# Reshaping a minibinder against a DUF2147 protein

The starting design is an 86-residue minibinder that rests its second and third helices against strands and an adjoining loop of its target, a DUF2147 domain-containing protein from Brumimicrobium.

Starting design: QKHEGEKFSVEQIIELVKKLIEFVKENGNTEDAVENLEALIEAVKNNPFSSEEIEQITEAFSDFFSKFKGSGIYETYLKLLSLLKQ

Target: MMSFFTFSQSIEGVWETYDDDSGELKSEVKIYIKNGKLYGKIIELHNLDVPLKDALCYLCTDYRKDKHVIGMEIITGLKKSGNDWKADDALLDPNNGKLYDATFWLINDDKLAVRGYVGWFFRTQYWVRK

Binder residues Asn36, Leu40, Ile57, Ala60 and Phe61 gather around the target's Phe121. Nearby, binder Asp32, Glu59 and Asp63 make polar contacts with the target.

All structures and binding outcomes here are computed predictions, with no affinity measurements behind them. Each step alters the parent, the best design so far. Replaced residues always belong to the binder, and the partners they contact belong to the target.

## p.Glu59Phe + p.Phe61Leu + p.Asp63Asn

Glu59 forms a salt bridge with Lys98, hydrogen-bonds to Tyr100 and touches Val118. Phe61 contacts Phe121, and Asp63 pairs with Arg123. Do these replacements strengthen, weaken or preserve binding?

They weaken it, by this prediction, and no reliable pose emerges. Removing both salt bridges is a plausible cause, though the smaller residue at 61 may contribute.

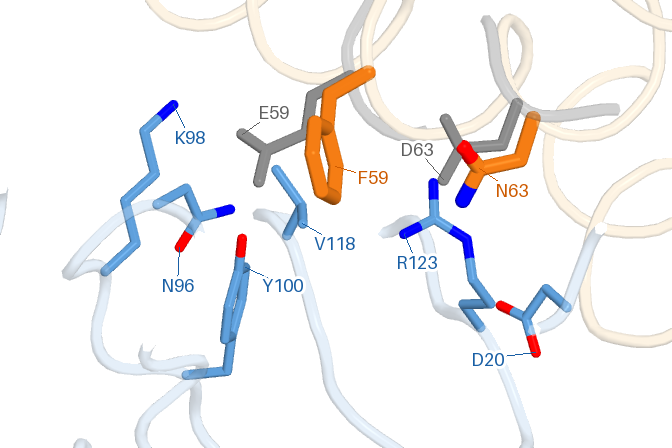
p.Glu59Phe and p.Asp63Asn are overlaid on the parent's pose near Lys98, Tyr100 and Arg123, with old side chains gray, new ones orange and target residues blue. Here and below, any dashes link polar atoms that lie close in one sampled model; the text follows the consensus of the predictions, so the two can differ.

## p.Ser9Gln + p.Ala33Asp + p.Ala43Leu + p.Asn47Arg

Of these four, only Ala43, on helix 2, steadily touches the target, at Trp120. Is binding gained or reduced?

Predicted binding is gained, and this variant becomes the parent. Leu43 reaches both Trp120 and Phe121, while the other three still lack steady partners and binder Asp32 loses its packing against Thr124. Better coverage of the aromatic pair is a likely, though not isolated, explanation.

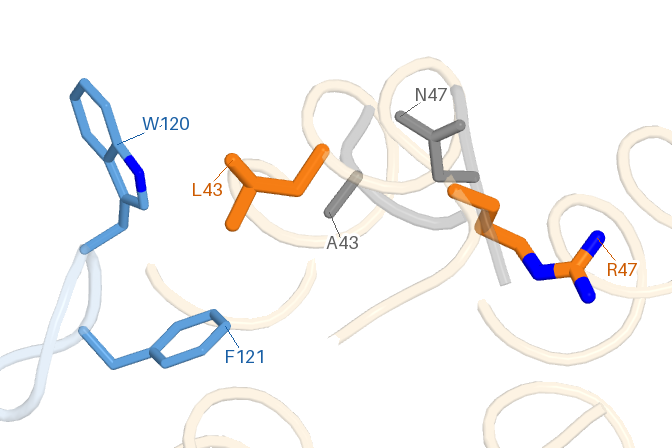
p.Ala43Leu and p.Asn47Arg are shown with target Trp120 and Phe121.

## p.Glu4Ser + p.Val24Ser + p.Asn27Gln

Glu4 lies in a loop, and Val24 and Asn27 in helix 1, all without lasting target contact. Does replacing them improve or worsen binding?

It improves modelled binding, so all three replacements carry forward. The new residues make no lasting contact either, leaving the gain unexplained.

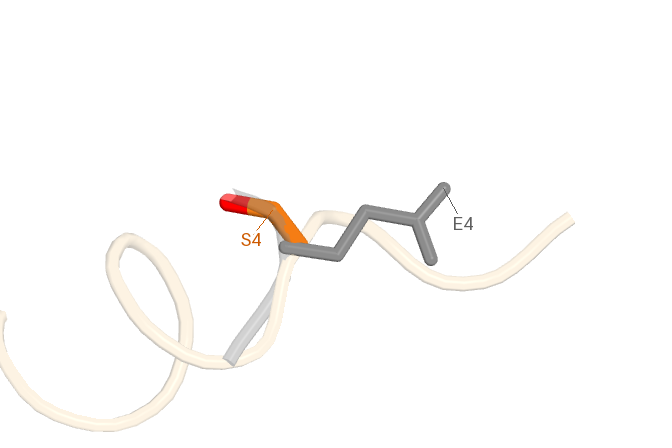
p.Glu4Ser is shown with the old binder overlaid on the new pose and no target residue close enough to draw.

## p.Glu35Met + p.Leu43Tyr + p.Glu59Asp

Glu35 lies against Phe122, Leu43 covers Trp120 and Phe121, and Glu59 engages Lys98, Tyr100 and Val118. What is the call: keep, cut or indifferent?

Cut; predicted binding worsens sharply, with no dependable pose. Aspartate retains the charge but may be too short for Glu59's partners, and the other two replacements could also be responsible.

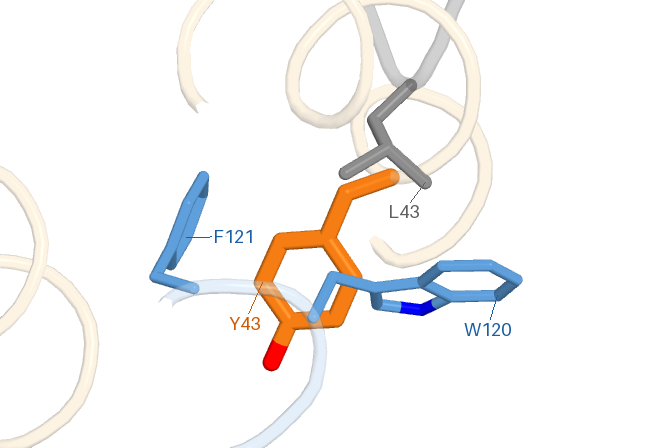
p.Leu43Tyr is shown beside target Trp120 and Phe121.

## p.Asp32Met + p.Glu35Val + p.Ile57Arg

Asp32 hydrogen-bonds to Thr124, including its backbone, and touches Phe122, as Glu35 does. Ile57 meets Phe121. Can these replacements be regarded as beneficial?

No, they are predicted to be highly detrimental, and the binder's placement becomes uncertain. Methionine cannot reproduce aspartate's hydrogen bonds, and arginine brings charge into a hydrophobic cluster; either could be costly.

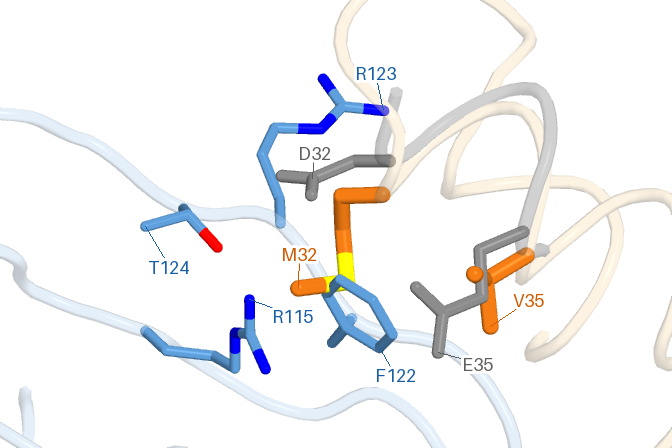
p.Asp32Met and p.Glu35Val are overlaid on the parent's pose near target Phe122, Arg123 and Thr124.

## p.Asp32Val + p.Ala39Leu + p.Phe61Asp

Asp32 engages Phe122 and Thr124, Ala39 only grazes Phe121, and Phe61 rests against that ring. What is the binding verdict?

Unfavorable: computed binding is much weaker, without a trustworthy pose. Position 32 again loses its hydrogen-bonding side chain, and a carboxylate at 61 probably suits the nonpolar surroundings poorly. Leu39's own effect cannot be separated out.

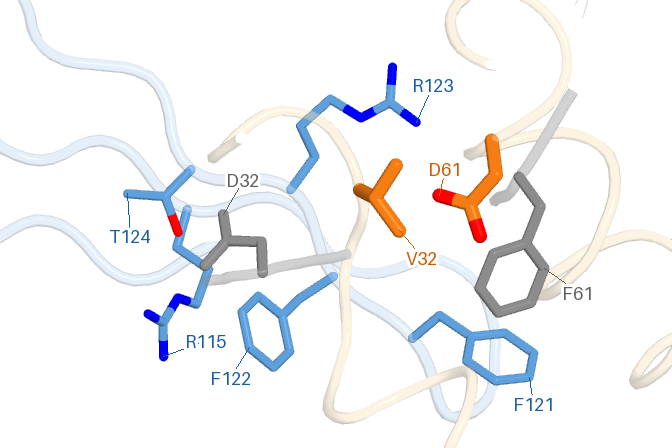
p.Asp32Val and p.Phe61Asp are overlaid on the parent's pose near target Phe121, Phe122 and Thr124.

## p.Glu35Trp + p.Leu43Phe

Glu35 contacts Phe122, and Leu43 contacts Trp120 and Phe121. Do aromatic replacements strengthen, weaken or preserve binding?

They weaken it greatly, by this estimate, and no convincing pose remains. Rings can pack well against rings, but these may be too bulky or rigid for the space.

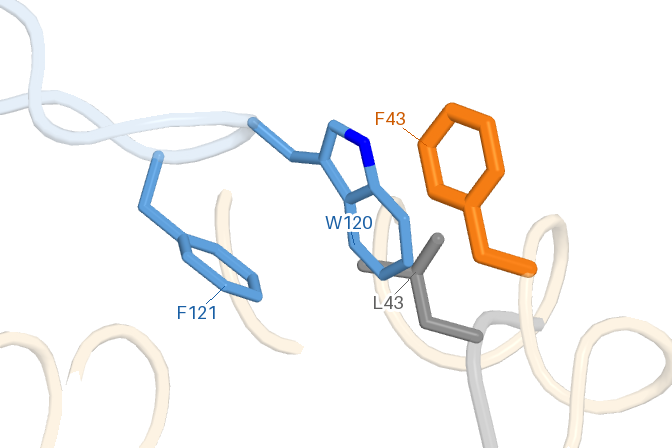
p.Leu43Phe is shown beside target Trp120 and Phe121.

## p.Glu35Trp + p.Lys67Asn

Glu35 touches Phe122, while Lys67, on helix 3, forms a salt bridge with the target's Asp21 in this parent. Is binding gained or reduced?

Predicted binding is greatly reduced. Trp35 still touches Phe122, but Asn67 has no steady partner. The lost salt bridge may matter, although Trp35 also appears in the previous setback.

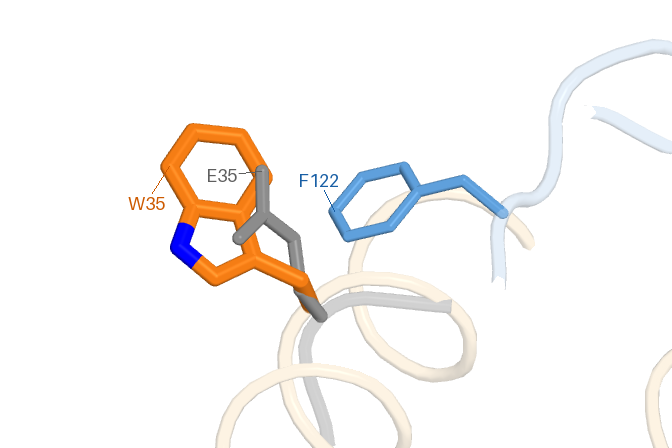
p.Glu35Trp is shown beside target Phe122.

## p.Glu35Thr + p.Leu43Tyr

Glu35 and Leu43 together span the target's Trp120, Phe121 and Phe122. Does this pair of replacements improve or worsen binding?

It worsens modelled binding substantially. Both new residues keep their predecessors' partners, so the contacts do not explain the drop. Touching the same residues need not mean fitting equally well.

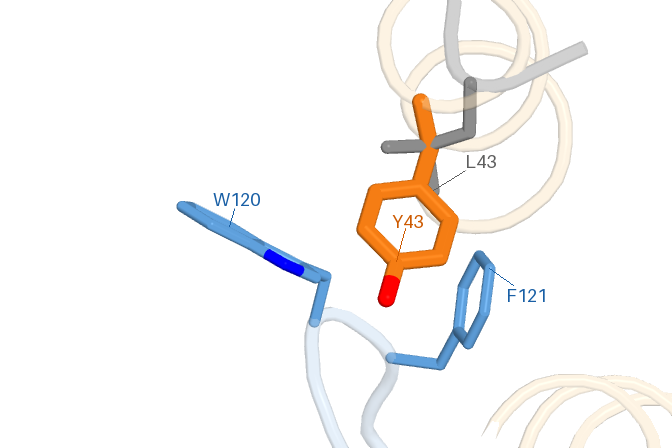
p.Leu43Tyr is shown with target Trp120 and Phe121.

## p.Leu40Phe + p.Ala60Gly

Leu40 and Ala60 meet Phe121 from different helices, and Ala60's backbone hydrogen-bonds to Arg123. Keep, cut or indifferent?

Cut; predicted binding falls steeply and the pose is unresolved. Phenylalanine may crowd Phe121, while glycine removes a packing methyl group and tends to loosen helices.

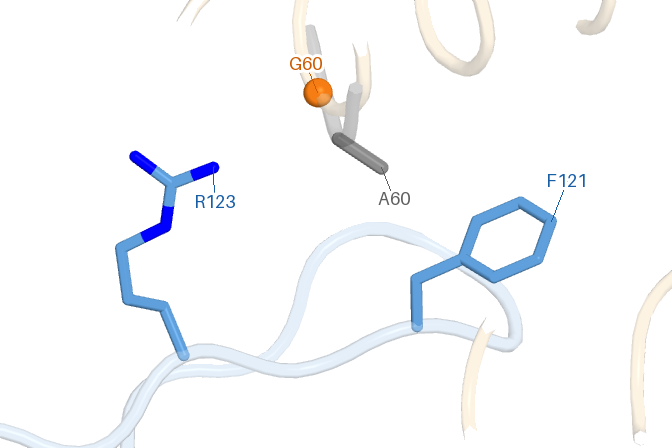
p.Ala60Gly is overlaid on the parent's pose near target Phe121 and Arg123.

## p.Leu40Phe + p.Glu53Met + p.Asp63Asn

Leu40 contacts Phe121, and Glu53, on helix 3, lies against Trp120. Asp63 has no steady partner in this parent. Is this combination beneficial?

No, it is computed to be strongly detrimental, with no reliable placement. Phe40 recurs from the preceding step, making crowding a reasonable but unproven explanation.

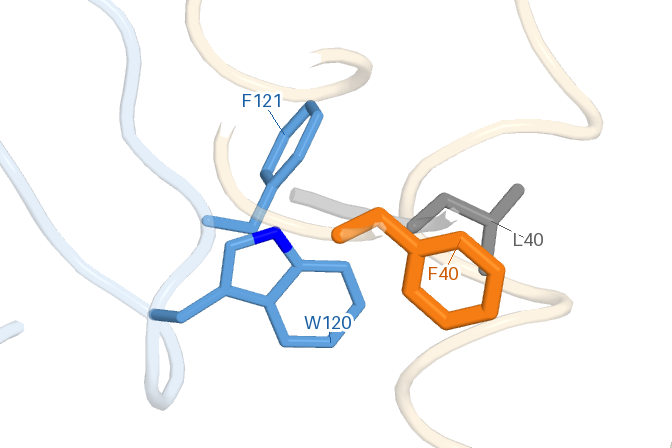
p.Leu40Phe is shown beside target Trp120 and Phe121.

## p.Leu40Ser + p.Glu53Asp

Both replacements shorten a side chain: Leu40 at Phe121 and Glu53 at Trp120. What is the verdict?

Unfavorable: much weaker predicted binding and an uncertain pose. Serine probably leaves a polar gap beside Phe121, and aspartate may fall short of Trp120. With larger and smaller residues both appearing in setbacks, position 40 seems suited to leucine's shape.

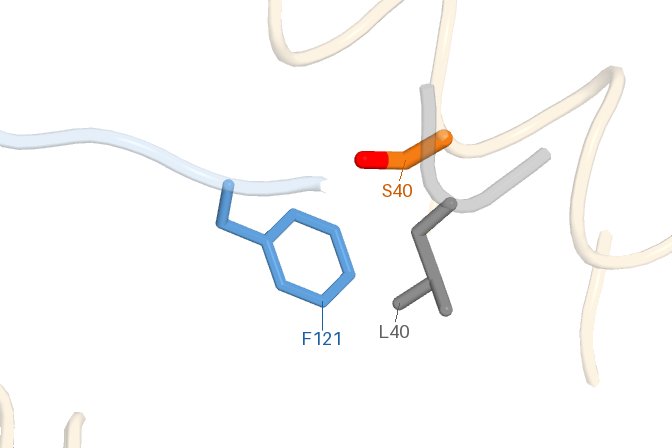
p.Leu40Ser is overlaid on the parent's pose beside target Phe121.

## p.Glu35Ala + p.Gln56Arg + p.Ala60Val

Glu35 touches Phe122, Gln56 touches Val118, and Ala60 engages Phe121 and Arg123. Is binding strengthened, weakened or preserved?

Weakened, by this estimate. All three positions keep their partners, Val60 adds Val118, and binder Ala39 now settles against Phe121. However, binder Glu59 loses its contact with Val118. The larger valine may displace it, or Arg56 may sit poorly near the target's positive charges.

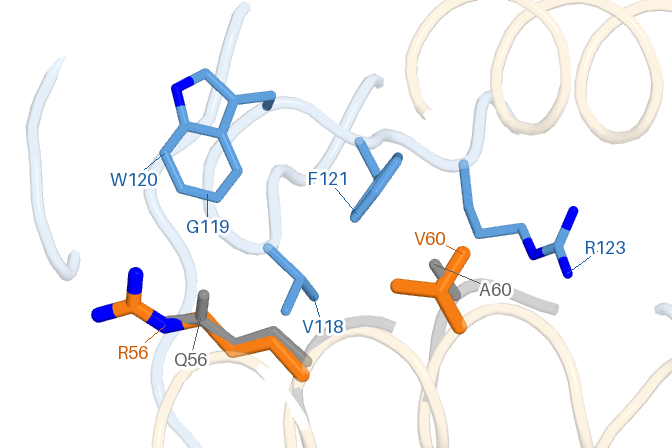
p.Ala60Val and p.Gln56Arg are shown near target Val118, Phe121 and Arg123.

## p.Glu53Lys + p.Ile57Phe + p.Glu59Lys

Along helix 3, Glu53 meets Trp120, Ile57 meets Phe121, and Glu59 engages Lys98, Tyr100 and Val118. Is binding gained or reduced?

It is heavily reduced in the prediction, which yields no dependable pose. Lys59 would face a like charge at Lys98, and Phe57 may overfill the space beside Phe121.

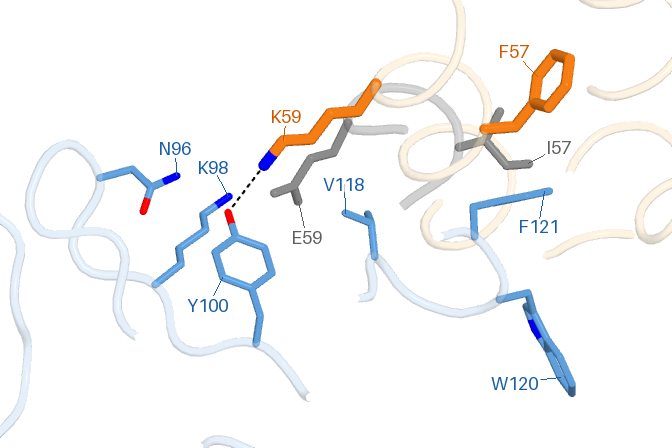
p.Glu59Lys and p.Ile57Phe are shown near target Lys98, Tyr100 and Phe121.

## p.Asp32Glu + p.Glu35Asp + p.Glu59Arg + p.Asp63Met

Asp32 bonds to Thr124 and, like Glu35, touches Phe122. Glu59 pairs with Lys98, while Asp63 lacks a steady partner. Does binding improve or worsen?

Predicted binding worsens severely, and no credible pose is found. Arg59 would probably repel Lys98. The acidic swaps preserve charge but alter reach, which may also hurt.

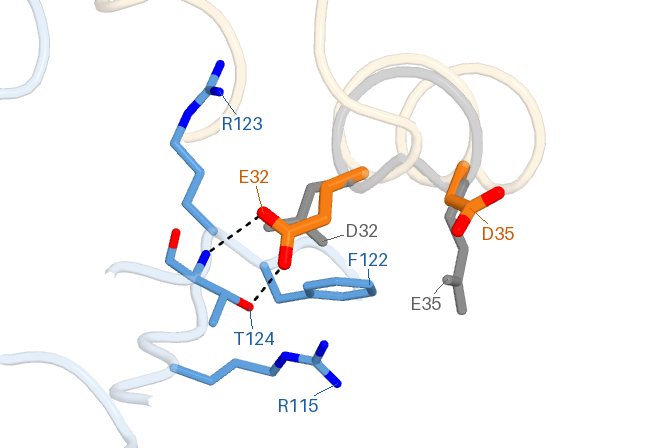
p.Asp32Glu and p.Glu35Asp are shown near target Phe122, Arg123 and Thr124.

## p.Ala39Ile + p.Glu52Lys

Ala39, on helix 2, just brushes Phe121, and Glu52, on helix 3, has no lasting target contact. Keep, cut or indifferent?

Keep; predicted binding improves, making this the new parent. Ile39 sits against Phe121, while Lys52 remains without a partner. Filling spare room beside the ring is the likeliest reason, though the replacements are not tested separately. The earlier Leu39 variant also removes Asp32 and Phe61, so it does not contradict this reading.

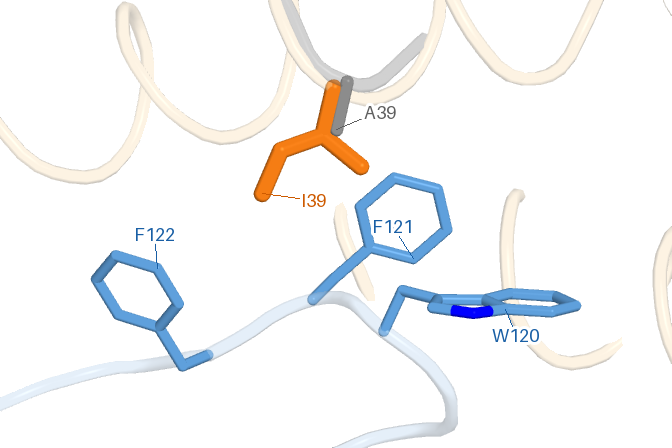
p.Ala39Ile is shown near target Trp120, Phe121 and Phe122.

## p.His3Asn + p.Ser71Thr

His3 and Ser71 occupy loops and make no steady target contact. Can replacing them be regarded as beneficial?

No, it is essentially inconsequential for computed binding, and the parent stays. Neither new residue gains a steady partner.

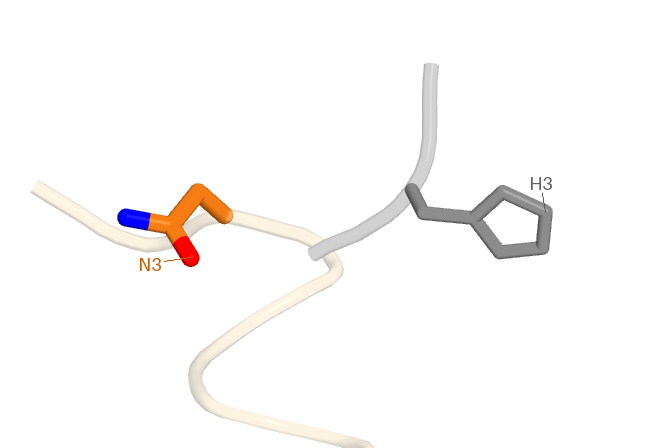
p.His3Asn is shown with the old binder overlaid on the new pose and no target residue near enough to draw.

## The resulting design and the target's preferences

The best design carries p.Glu4Ser + p.Ser9Gln + p.Val24Ser + p.Asn27Gln + p.Ala33Asp + p.Ala39Ile + p.Ala43Leu + p.Asn47Arg + p.Glu52Lys. It is predicted to bind far better than the start, with a confidently modelled interface.

Final design: QKHSGEKFQVEQIIELVKKLIEFSKEQGNTEDDVENLEILIELVKNRPFSSKEIEQITEAFSDFFSKFKGSGIYETYLKLLSLLKQ

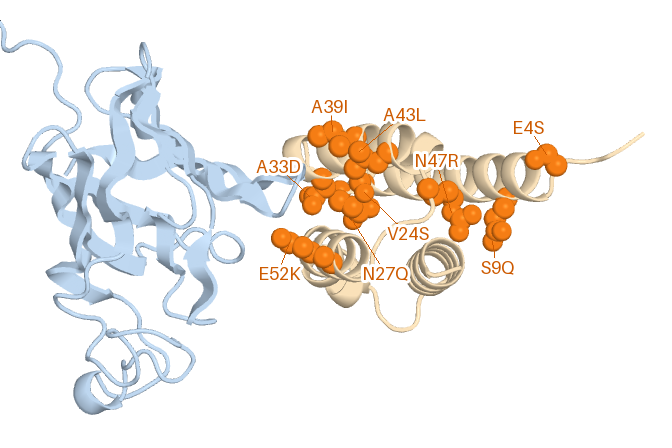
The final complex shows the target in pale blue, the binder in pale orange and side chains that differ from the start as orange spheres.

The predictions favor a close hydrophobic fit around the target's Phe121, supplied by binder Ile39, Leu40, Leu43, Ile57, Ala60 and Phe61. Both favored enlargements here turn alanine into a branched aliphatic residue, at 39 and 43, whereas position 60 appears best left as alanine.

Around this core, they favor Asp32 hydrogen-bonding to the backbone of target Thr124, Asn36 to that of Phe122, and Glu59 reaching Lys98 and Tyr100. In the final model, binder Asp33 also pairs with target Arg123, and Lys67 with Asp21. Binder Glu35, Glu53 and Gln56 line the rim against Phe122, Trp120 and Val118, respectively.

Because replacements come in groups, the cautions are inferences. The predictions favor avoiding new aromatic rings at binder positions 35, 40, 43 and 57, charged or small polar residues in the hydrophobic cluster, and any change to the charge or length of Asp32, Glu35 and Glu59.